The target was the transcriptional regulator AbiEi antitoxin.

Target sequence: MKLNKNEEWIISYLKGKDYVSPSVIGKTHSQAFGFSETHHSSWASPICLRLVKKGLLLRNDKGHYKLNEI

Starting minibinder sequence: QKKKKRIAKFLKKIIRIIIQNNIEAIKKIKKKGKKFKFEAEDEEYEAEAVAEILLQFAELSDSELEQLLLQYDEEDLELILKWLQAFAQ

Modelled complex:
Amino acid sequence: MKLNKNEEWIISYLKGKDYVSPSVIGKTHSQAFGFSETHHSSWASPICLRLVKKGLLLRNDKGHYKLNEI
Amino acid sequence: QKKKKRIAKFLKKIIRIIIQNNIEAIKKIKKKGKKFKFEAEDEEYEAEAVAEILLQFAELSDSELEQLLLQYDEEDLELILKWLQAFAQ
């Protein structure tokens, strides 16, 4: 399966973690890359939803994300 | 990079127009918490999440939205446009 750079970063970030909010995911990404986003969940959520659709992430009732480690 | 900036400015305008023209429908879907049933039905469990994202985009300034679009890859931008197409019918 071919992943883009943002997808790969999110998967790598989520390794070994429990459910993480898109706000935290986006904030951490901004800090790691010299941050240009002002609404961190807006960056993360579309990408995370696509990863859920690809079967690589799980999404809970709160809209938080975790690796689908099968 | 001038090309990517020009594309981001153009997409920003399109996203803004489509969201504003459909803002009440988007709010309705978020409020109901139901899956969206149109041609994007494979994304129905995502419809309330998609609506939330689009409402967040509506709250961004033009500068903030432009900067956000510059951080996406082409595949990411295509996803956002596909979602907007589902609301704009």

All structures, and every judgment of whether a mutation strengthened, weakened or preserved binding, came from computation rather than measurement.

The first variant carried W83A in helix 4 of the binder, and it ranked worse than the starting design. The tryptophan had rested against target P46 and L49, whereas alanine made no lasting contact. New salt bridges to target R59 appeared, but hydrogen bonds to target N4, K5 and S42 were lost. The large ring probably covered a nonpolar patch that a methyl group could not reach. The starting design remained the baseline.

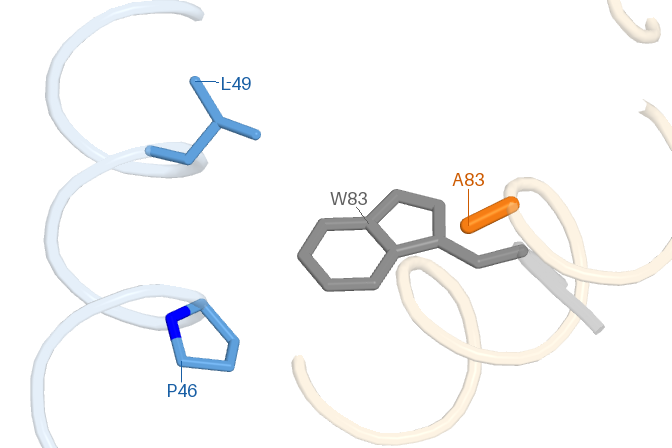
W83A beside target P46 and L49, with the old side chain in gray, the new one in orange and target residues in blue. Each close-up shows one of several predicted models, with close polar atoms joined by dashes; the description keeps to bonds found in a majority of the models.

With Q71R in helix 3, predicted affinity was essentially unchanged. Arginine kept the backbone hydrogen bond to target N6 and exchanged contact with target E37 for hydrogen bonds to H29 and S30 and packing against F35 and W43. Elsewhere, binder E43 lost target K53 and binder Q56 lost its hydrogen bond to target S42, perhaps offsetting those gains. The mutation was not kept.

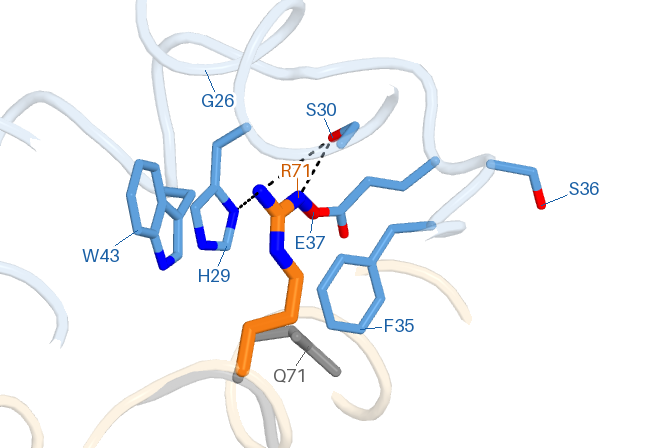
Q71R among target H29, S30, F35, E37 and W43.

D76Y and L79Y, both in helix 4, together weakened predicted binding. Binder D76 had hydrogen-bonded to target N4 and N6 and formed a salt bridge with R50. Tyrosine gave these up, bonding instead to target E7 and packing more broadly. At binder position 79, tyrosine gained a hydrogen bond to target R50 but left P46. Losing the aspartate's polar network was a plausible cost, although the two mutations were not separated.

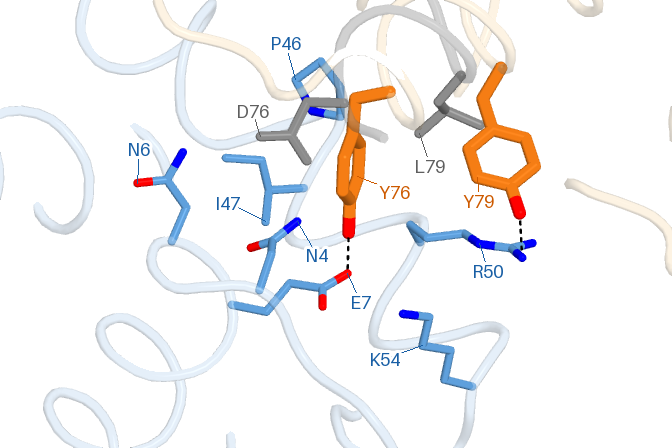
D76Y and L79Y with target N4, N6, E7, P46, I47 and R50.

A8M, in helix 1, was superior by the score. Neither alanine nor methionine made steady contact with the target. Binder Q71 gained packing against target W43, and the contact with target K53 passed from binder E43 to a backbone hydrogen bond from E44. Methionine may have adjusted the binder's own packing, but the contacts offered no direct explanation. This variant became the baseline.

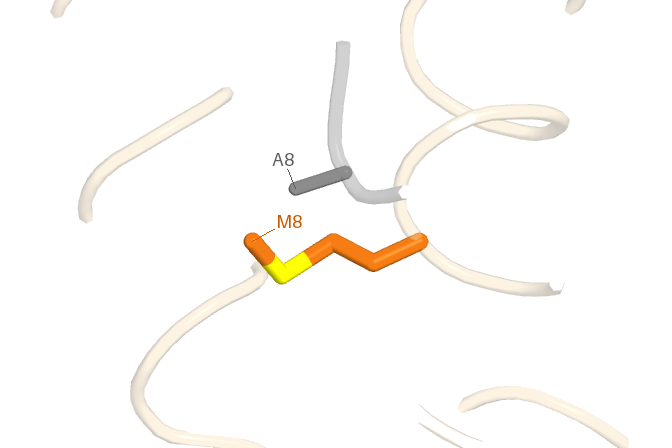
A8M in the binder, with no target residue near enough to be drawn.

Combining K4E in helix 1 with E75S in helix 4 left the ranking about where it was. Binder position 4 had no stable target contact in either form. Serine removed a negative charge from beside target E7 and made a hydrogen bond to target N4 and a backbone hydrogen bond to R50. That chemistry looked favorable, so either its benefit was small or K4E offset it. The baseline stayed the same.

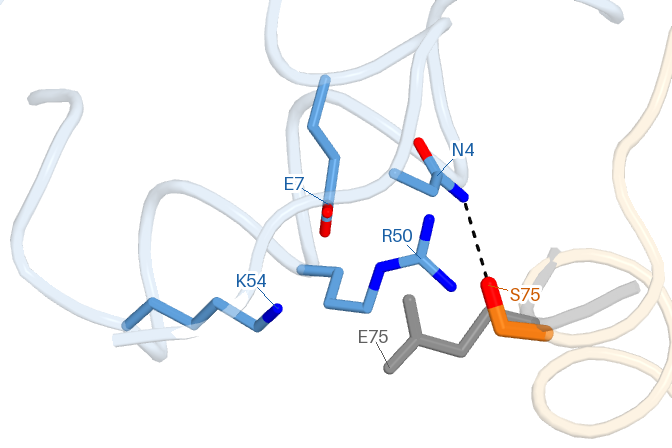
E75S near target N4, E7, R50 and K54.

When E75S was paired with I53T in helix 2, predicted affinity increased. Serine again relieved the like-charge pairing with target E7 and bonded to N4 and R50. Isoleucine had touched target S45 and P46, while the smaller, more polar threonine touched only P46. Binder K34 also gained a hydrogen bond to the backbone of target D61, and binder L79 gained contact with target P46. The previous variant suggested a role for I53T, but neither mutation was tested alone. Both were carried forward.

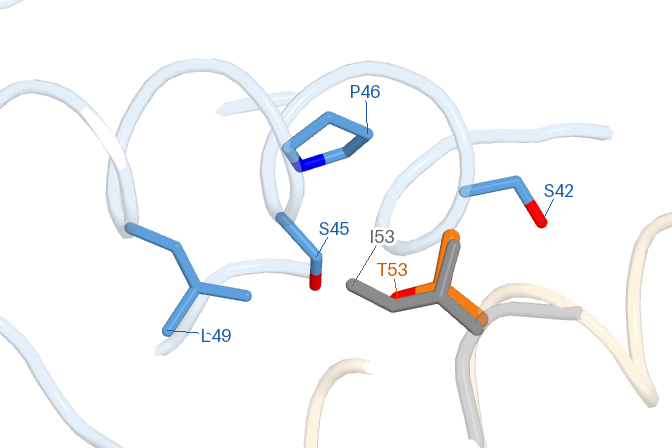
I53T alongside target S42, S45, P46 and L49.

The variant with F57Y in helix 2 and Q71A in helix 3 ranked better than the baseline. Tyrosine preserved the ring's contact with target S42 and added a hydrogen bond to its backbone, which the phenylalanine side chain could not make. Alanine gave up packing against target W43 but retained contact with F35 and the backbone hydrogen bonds to N6 and W43, which needed no long side chain. The added hydroxyl, the reduced bulk or both may have helped, and both mutations joined the baseline.

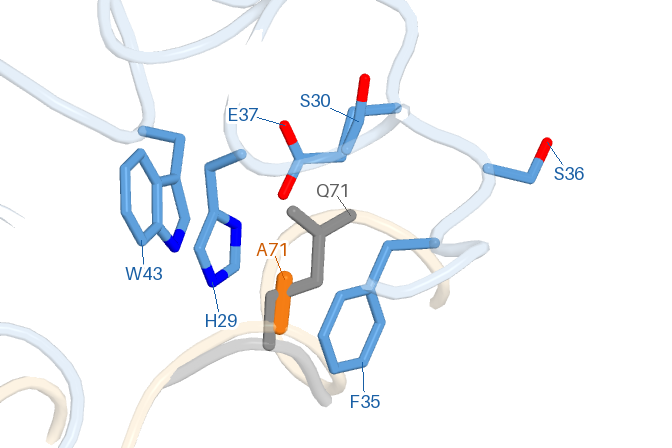
Q71A with target H29, S30, F35, E37 and W43.

Predicted affinity decreased with E46D in strand 2 and A49D in helix 2. Binder E46 had lain against target L49 and R59, and the shorter aspartate held neither. Binder D49 kept the alanine's contact with target L49 and added a salt bridge to R59, yet binder K34 lost its hold on target D61. The new charge pair apparently did not make up for the losses.

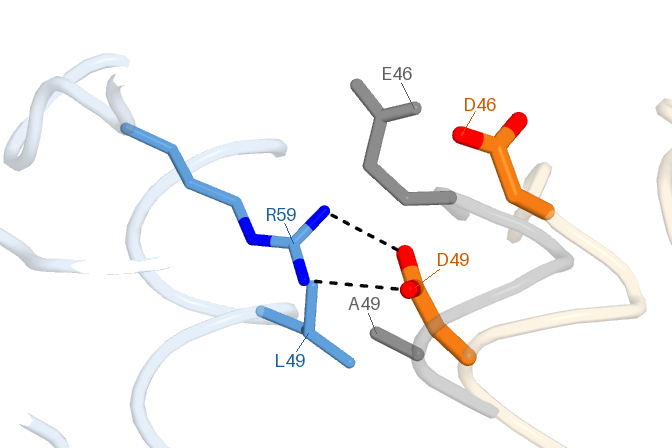
E46D and A49D beside target L49 and R59.

K28A in helix 1, combined with A49D, was inferior by the score. Binder position 28 had no persistent target contact before or after. The aspartate again paired with target R59, while binder K34 parted from target D61 and binder E46 from target L49. As the mutation shared with the previous variant, A49D was the likelier cause.

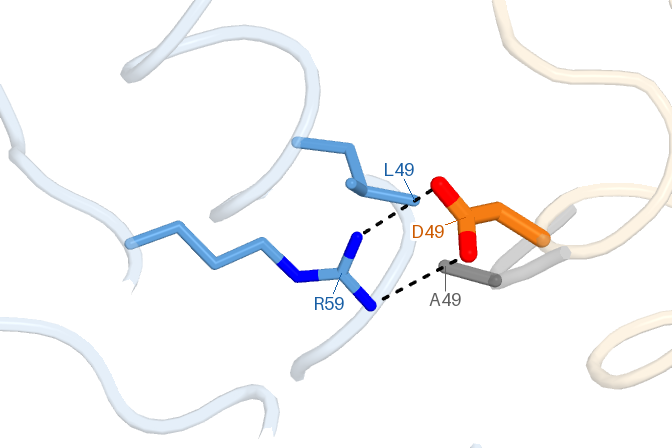
A49D next to target L49 and R59.

Introducing L60M in a loop and L68F in helix 3 made predicted binding weaker. Methionine lay against target H39 just as leucine had, and phenylalanine kept target W43 while also reaching H39. The contacts did not explain the decline or show which mutation was responsible.

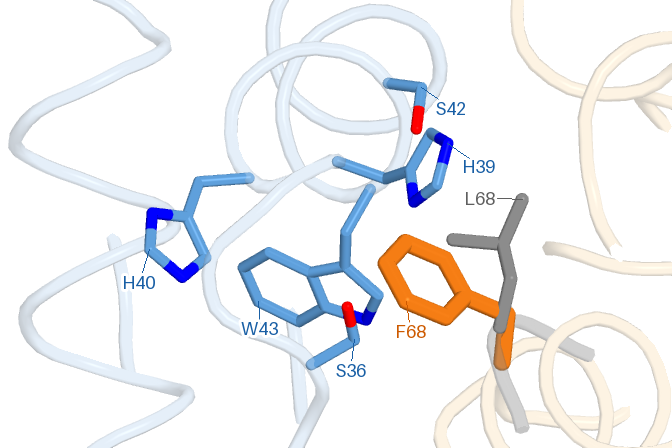
L68F among target S36, H39, H40, S42 and W43.

Q56H, in helix 2, ranked about level with the baseline. Histidine preserved the hydrogen bond to target S42 and added packing against it. Binder L68 gained contact with target H39, while binder K34 lost its packing against target D61. Either polar side chain seemed able to serve the target serine, and glutamine was retained.

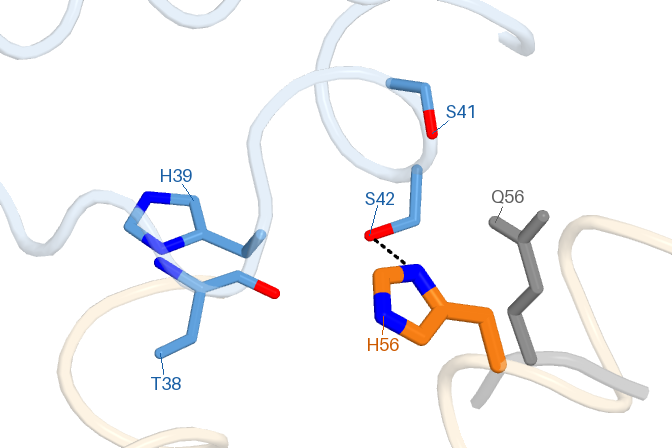
Q56H near target T38, H39, S41 and S42.

With D73M in the loop before helix 4 and L79W within that helix, predicted affinity decreased sharply. Binder D73 had nestled against target N4 and N6 and hydrogen-bonded to the backbone of K5 and N6. Methionine maintained none of this, whereas tryptophan kept the leucine's contacts with target P46 and R50. The binder shifted on the target and lost contacts with target D61 and K53. A carboxylate is well suited to backbone NH groups at the start of a helix, so its removal was a likely cause, though the tryptophan's bulk could also have contributed.

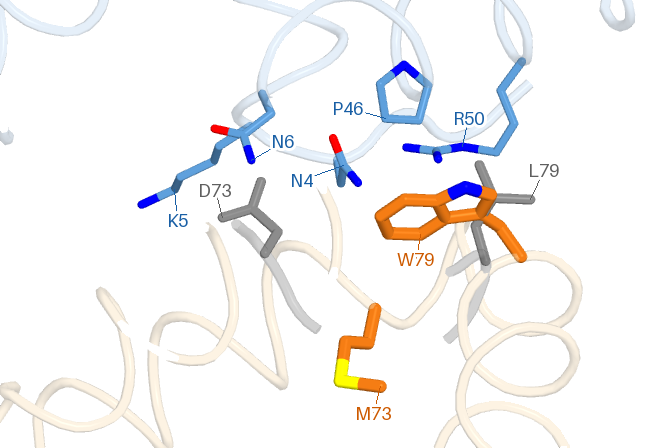
D73M and L79W with target N4, K5, N6, P46 and R50.

L68P in helix 3 together with S75Y in helix 4 ranked far worse. Proline only grazed target W43, where leucine had packed, and proline also tends to disrupt helices. Tyrosine traded the serine's hydrogen bond to target N4 for packing against N4 and R50 and a bond to K54. Between the two sites, binder D73 gained a bond to target N4 but lost those to the backbone of K5 and N6. Either mutation might have distorted this connecting loop.

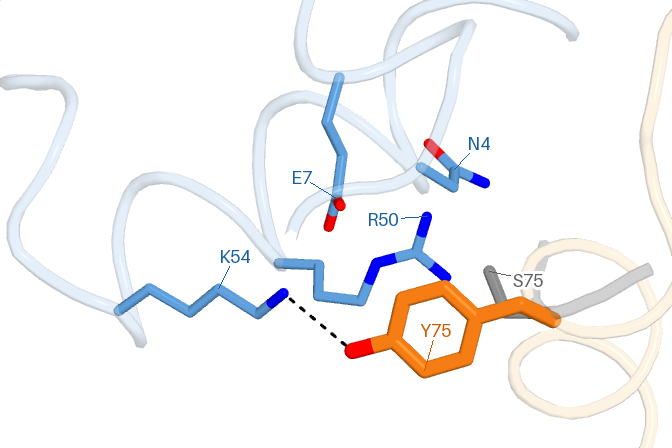
S75Y beside target N4, E7, R50 and K54.

The pair E64N in helix 3 and L79F in helix 4 gave much weaker predicted binding. Binder position 64 made only glancing contact near target T38 in either form, and phenylalanine met target P46 and R50 as leucine had. Binder K34 lost target D61, but the contacts hardly accounted for so large a drop. All three variants with an aromatic residue at binder position 79 had fared poorly, suggesting limited room there, although each carried a second mutation.

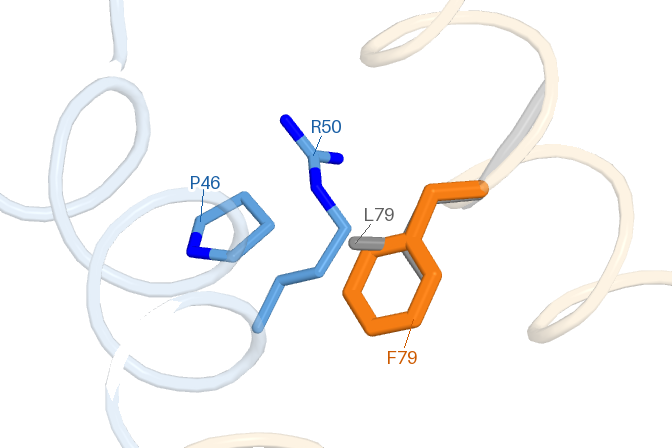
L79F alongside target P46 and R50.

A variant bearing Y45H in strand 2 and L70P in helix 3 was inferior by the score. Tyrosine had lain across target L49 and K53, while histidine merely brushed R59. Binder position 70 stayed at the fringe of target F35, and contacts of binder K34 and E43 with the target disappeared. Reduced packing by the strand and proline-induced strain in the helix were both plausible causes.

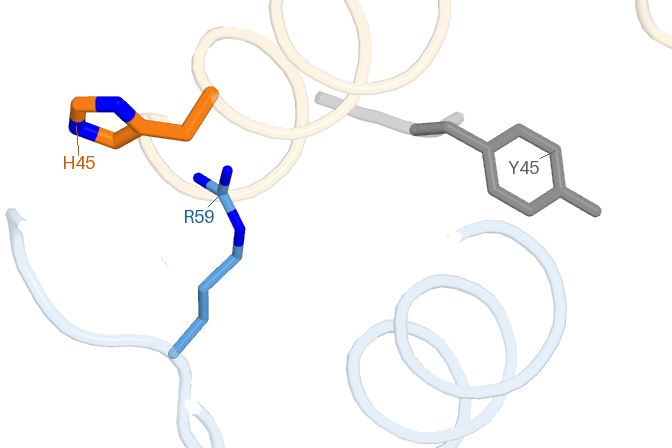
Y45H near target R59, with the old binder laid onto the new pose.

A49D on its own decreased predicted affinity. As before, aspartate kept contact with target L49 and formed a salt bridge with R59, while binder K34 lost target D61 and binder E46 lost target L49. This mutation was therefore enough to lower the ranking without a partner. Placing a charge against the target's leucine, and disturbing neighboring contacts, probably cost more than the salt bridge returned.

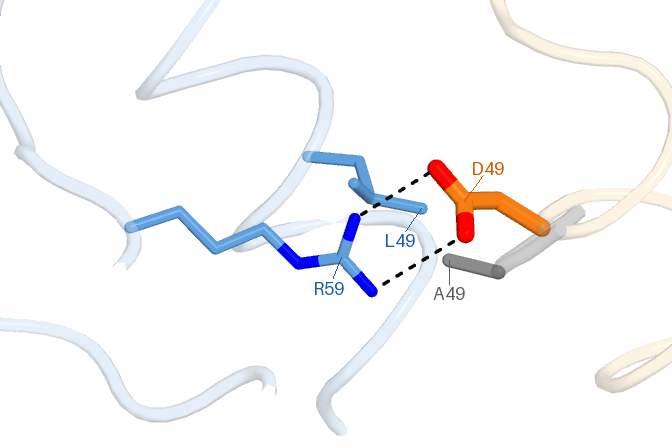
A49D with target L49 and R59.

The loop mutation D73L was far inferior by the score. Aspartate had bonded to the backbone of target K5 and N6, but with leucine the binder could not be placed reliably on the target, so no new contacts could be assigned. Leucine is similarly branched but its side chain cannot accept hydrogen bonds. Together with the methionine variant, this suggested that the aspartate's polar bonds anchored the interface.

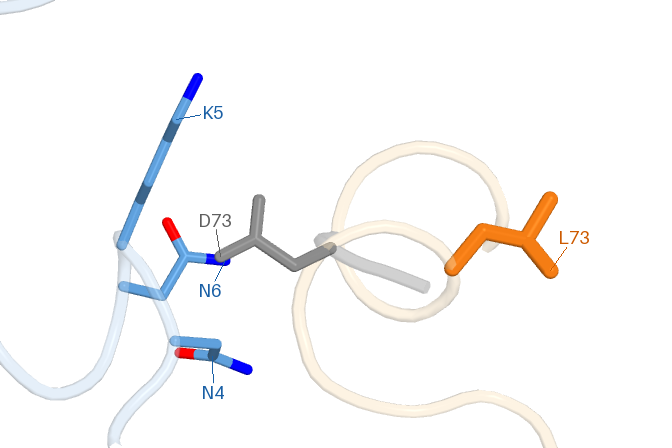
D73L beside target N4, K5 and N6, with the variant laid onto the earlier design's pose.

Replacing two acids with amides, E46Q in strand 2 and D76Q in helix 4, made predicted binding much weaker. Binder Q46 scarcely reached target L49 and R59, against which glutamate had packed. Binder Q76 still hydrogen-bonded to target N4 and N6 and touched I47, but the salt bridge to R50 was gone. Both mutations removed a negative charge near a target arginine, so lost attraction at either site could have mattered.

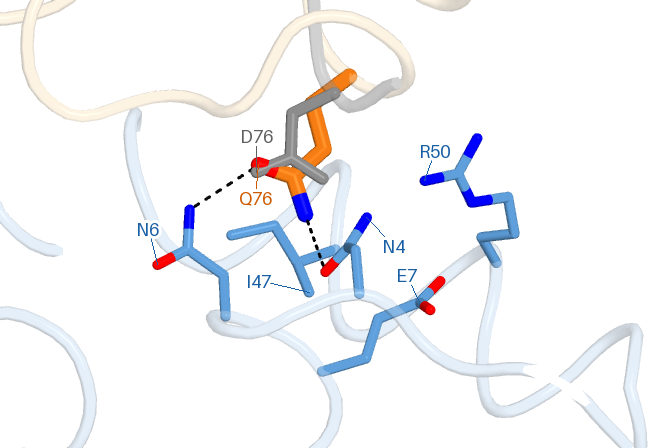
D76Q among target N4, N6, E7, I47 and R50.

Y45F, in strand 2, made no appreciable difference to predicted affinity. Phenylalanine covered target L49 and K53 as tyrosine had, although binder E43 lost its contact with target K53. The ring thus appeared to matter more than the hydroxyl. The baseline kept its tyrosine.

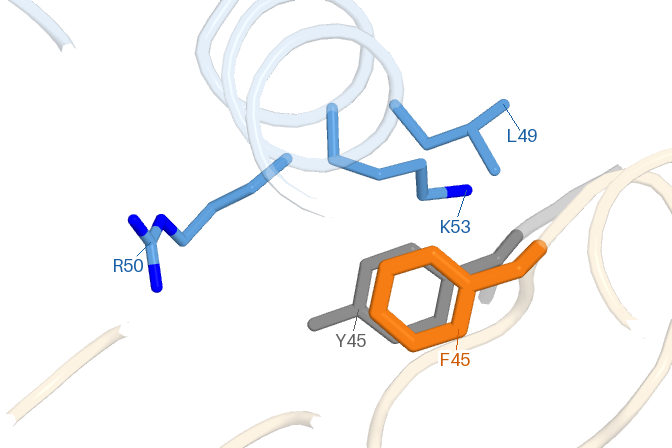
Y45F next to target L49, R50 and K53.

The best design overall carried A8M, I53T, F57Y, Q71A and E75S. It ranked far better than the starting design, and its interface was predicted with confidence.

Final sequence: QKKKKRIMKFLKKIIRIIIQNNIEAIKKIKKKGKKFKFEAEDEEYEAEAVAETLLQYAELSDSELEQLLLAYDESDLELILKWLQAFAQ

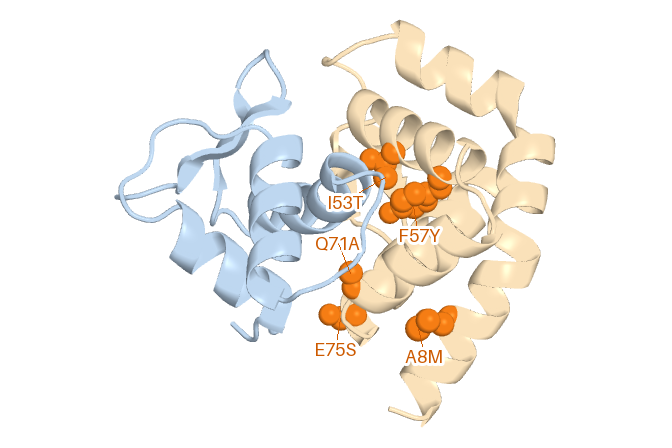
The whole final complex, with the target in pale blue, the binder in pale orange and the side chains that differ from the start as orange spheres.

Taken together, the predictions favored a binder with short acidic anchors beside a band of nonpolar packing. The clearest anchor was binder D73, bonded to the backbone of target K5 and N6. Binder D76, linking target N4, N6 and R50, appeared to be another, although it was changed only in pairs. Over target P46 and L49, the predictions favored the large ring of binder W83, supported by leucine at 79, a small uncharged residue at 49, and tyrosine or phenylalanine at 45. The best design also kept binder E46 against target R59 and binder L68 against target W43.

Near target S42, the favored binder had a hydrogen-bonding side chain at 56, either glutamine or histidine. Tyrosine at binder position 57 with alanine at 71, and threonine at 53 with serine at 75, were favored as pairs, while methionine at 8 helped without a steady target contact. The predictions argued against a hydrophobic residue at binder position 73, alanine at 83 and aspartate at 49. Less directly, they also disfavored removing the charge at 76, placing an aromatic ring at 79 and putting proline in helix 3.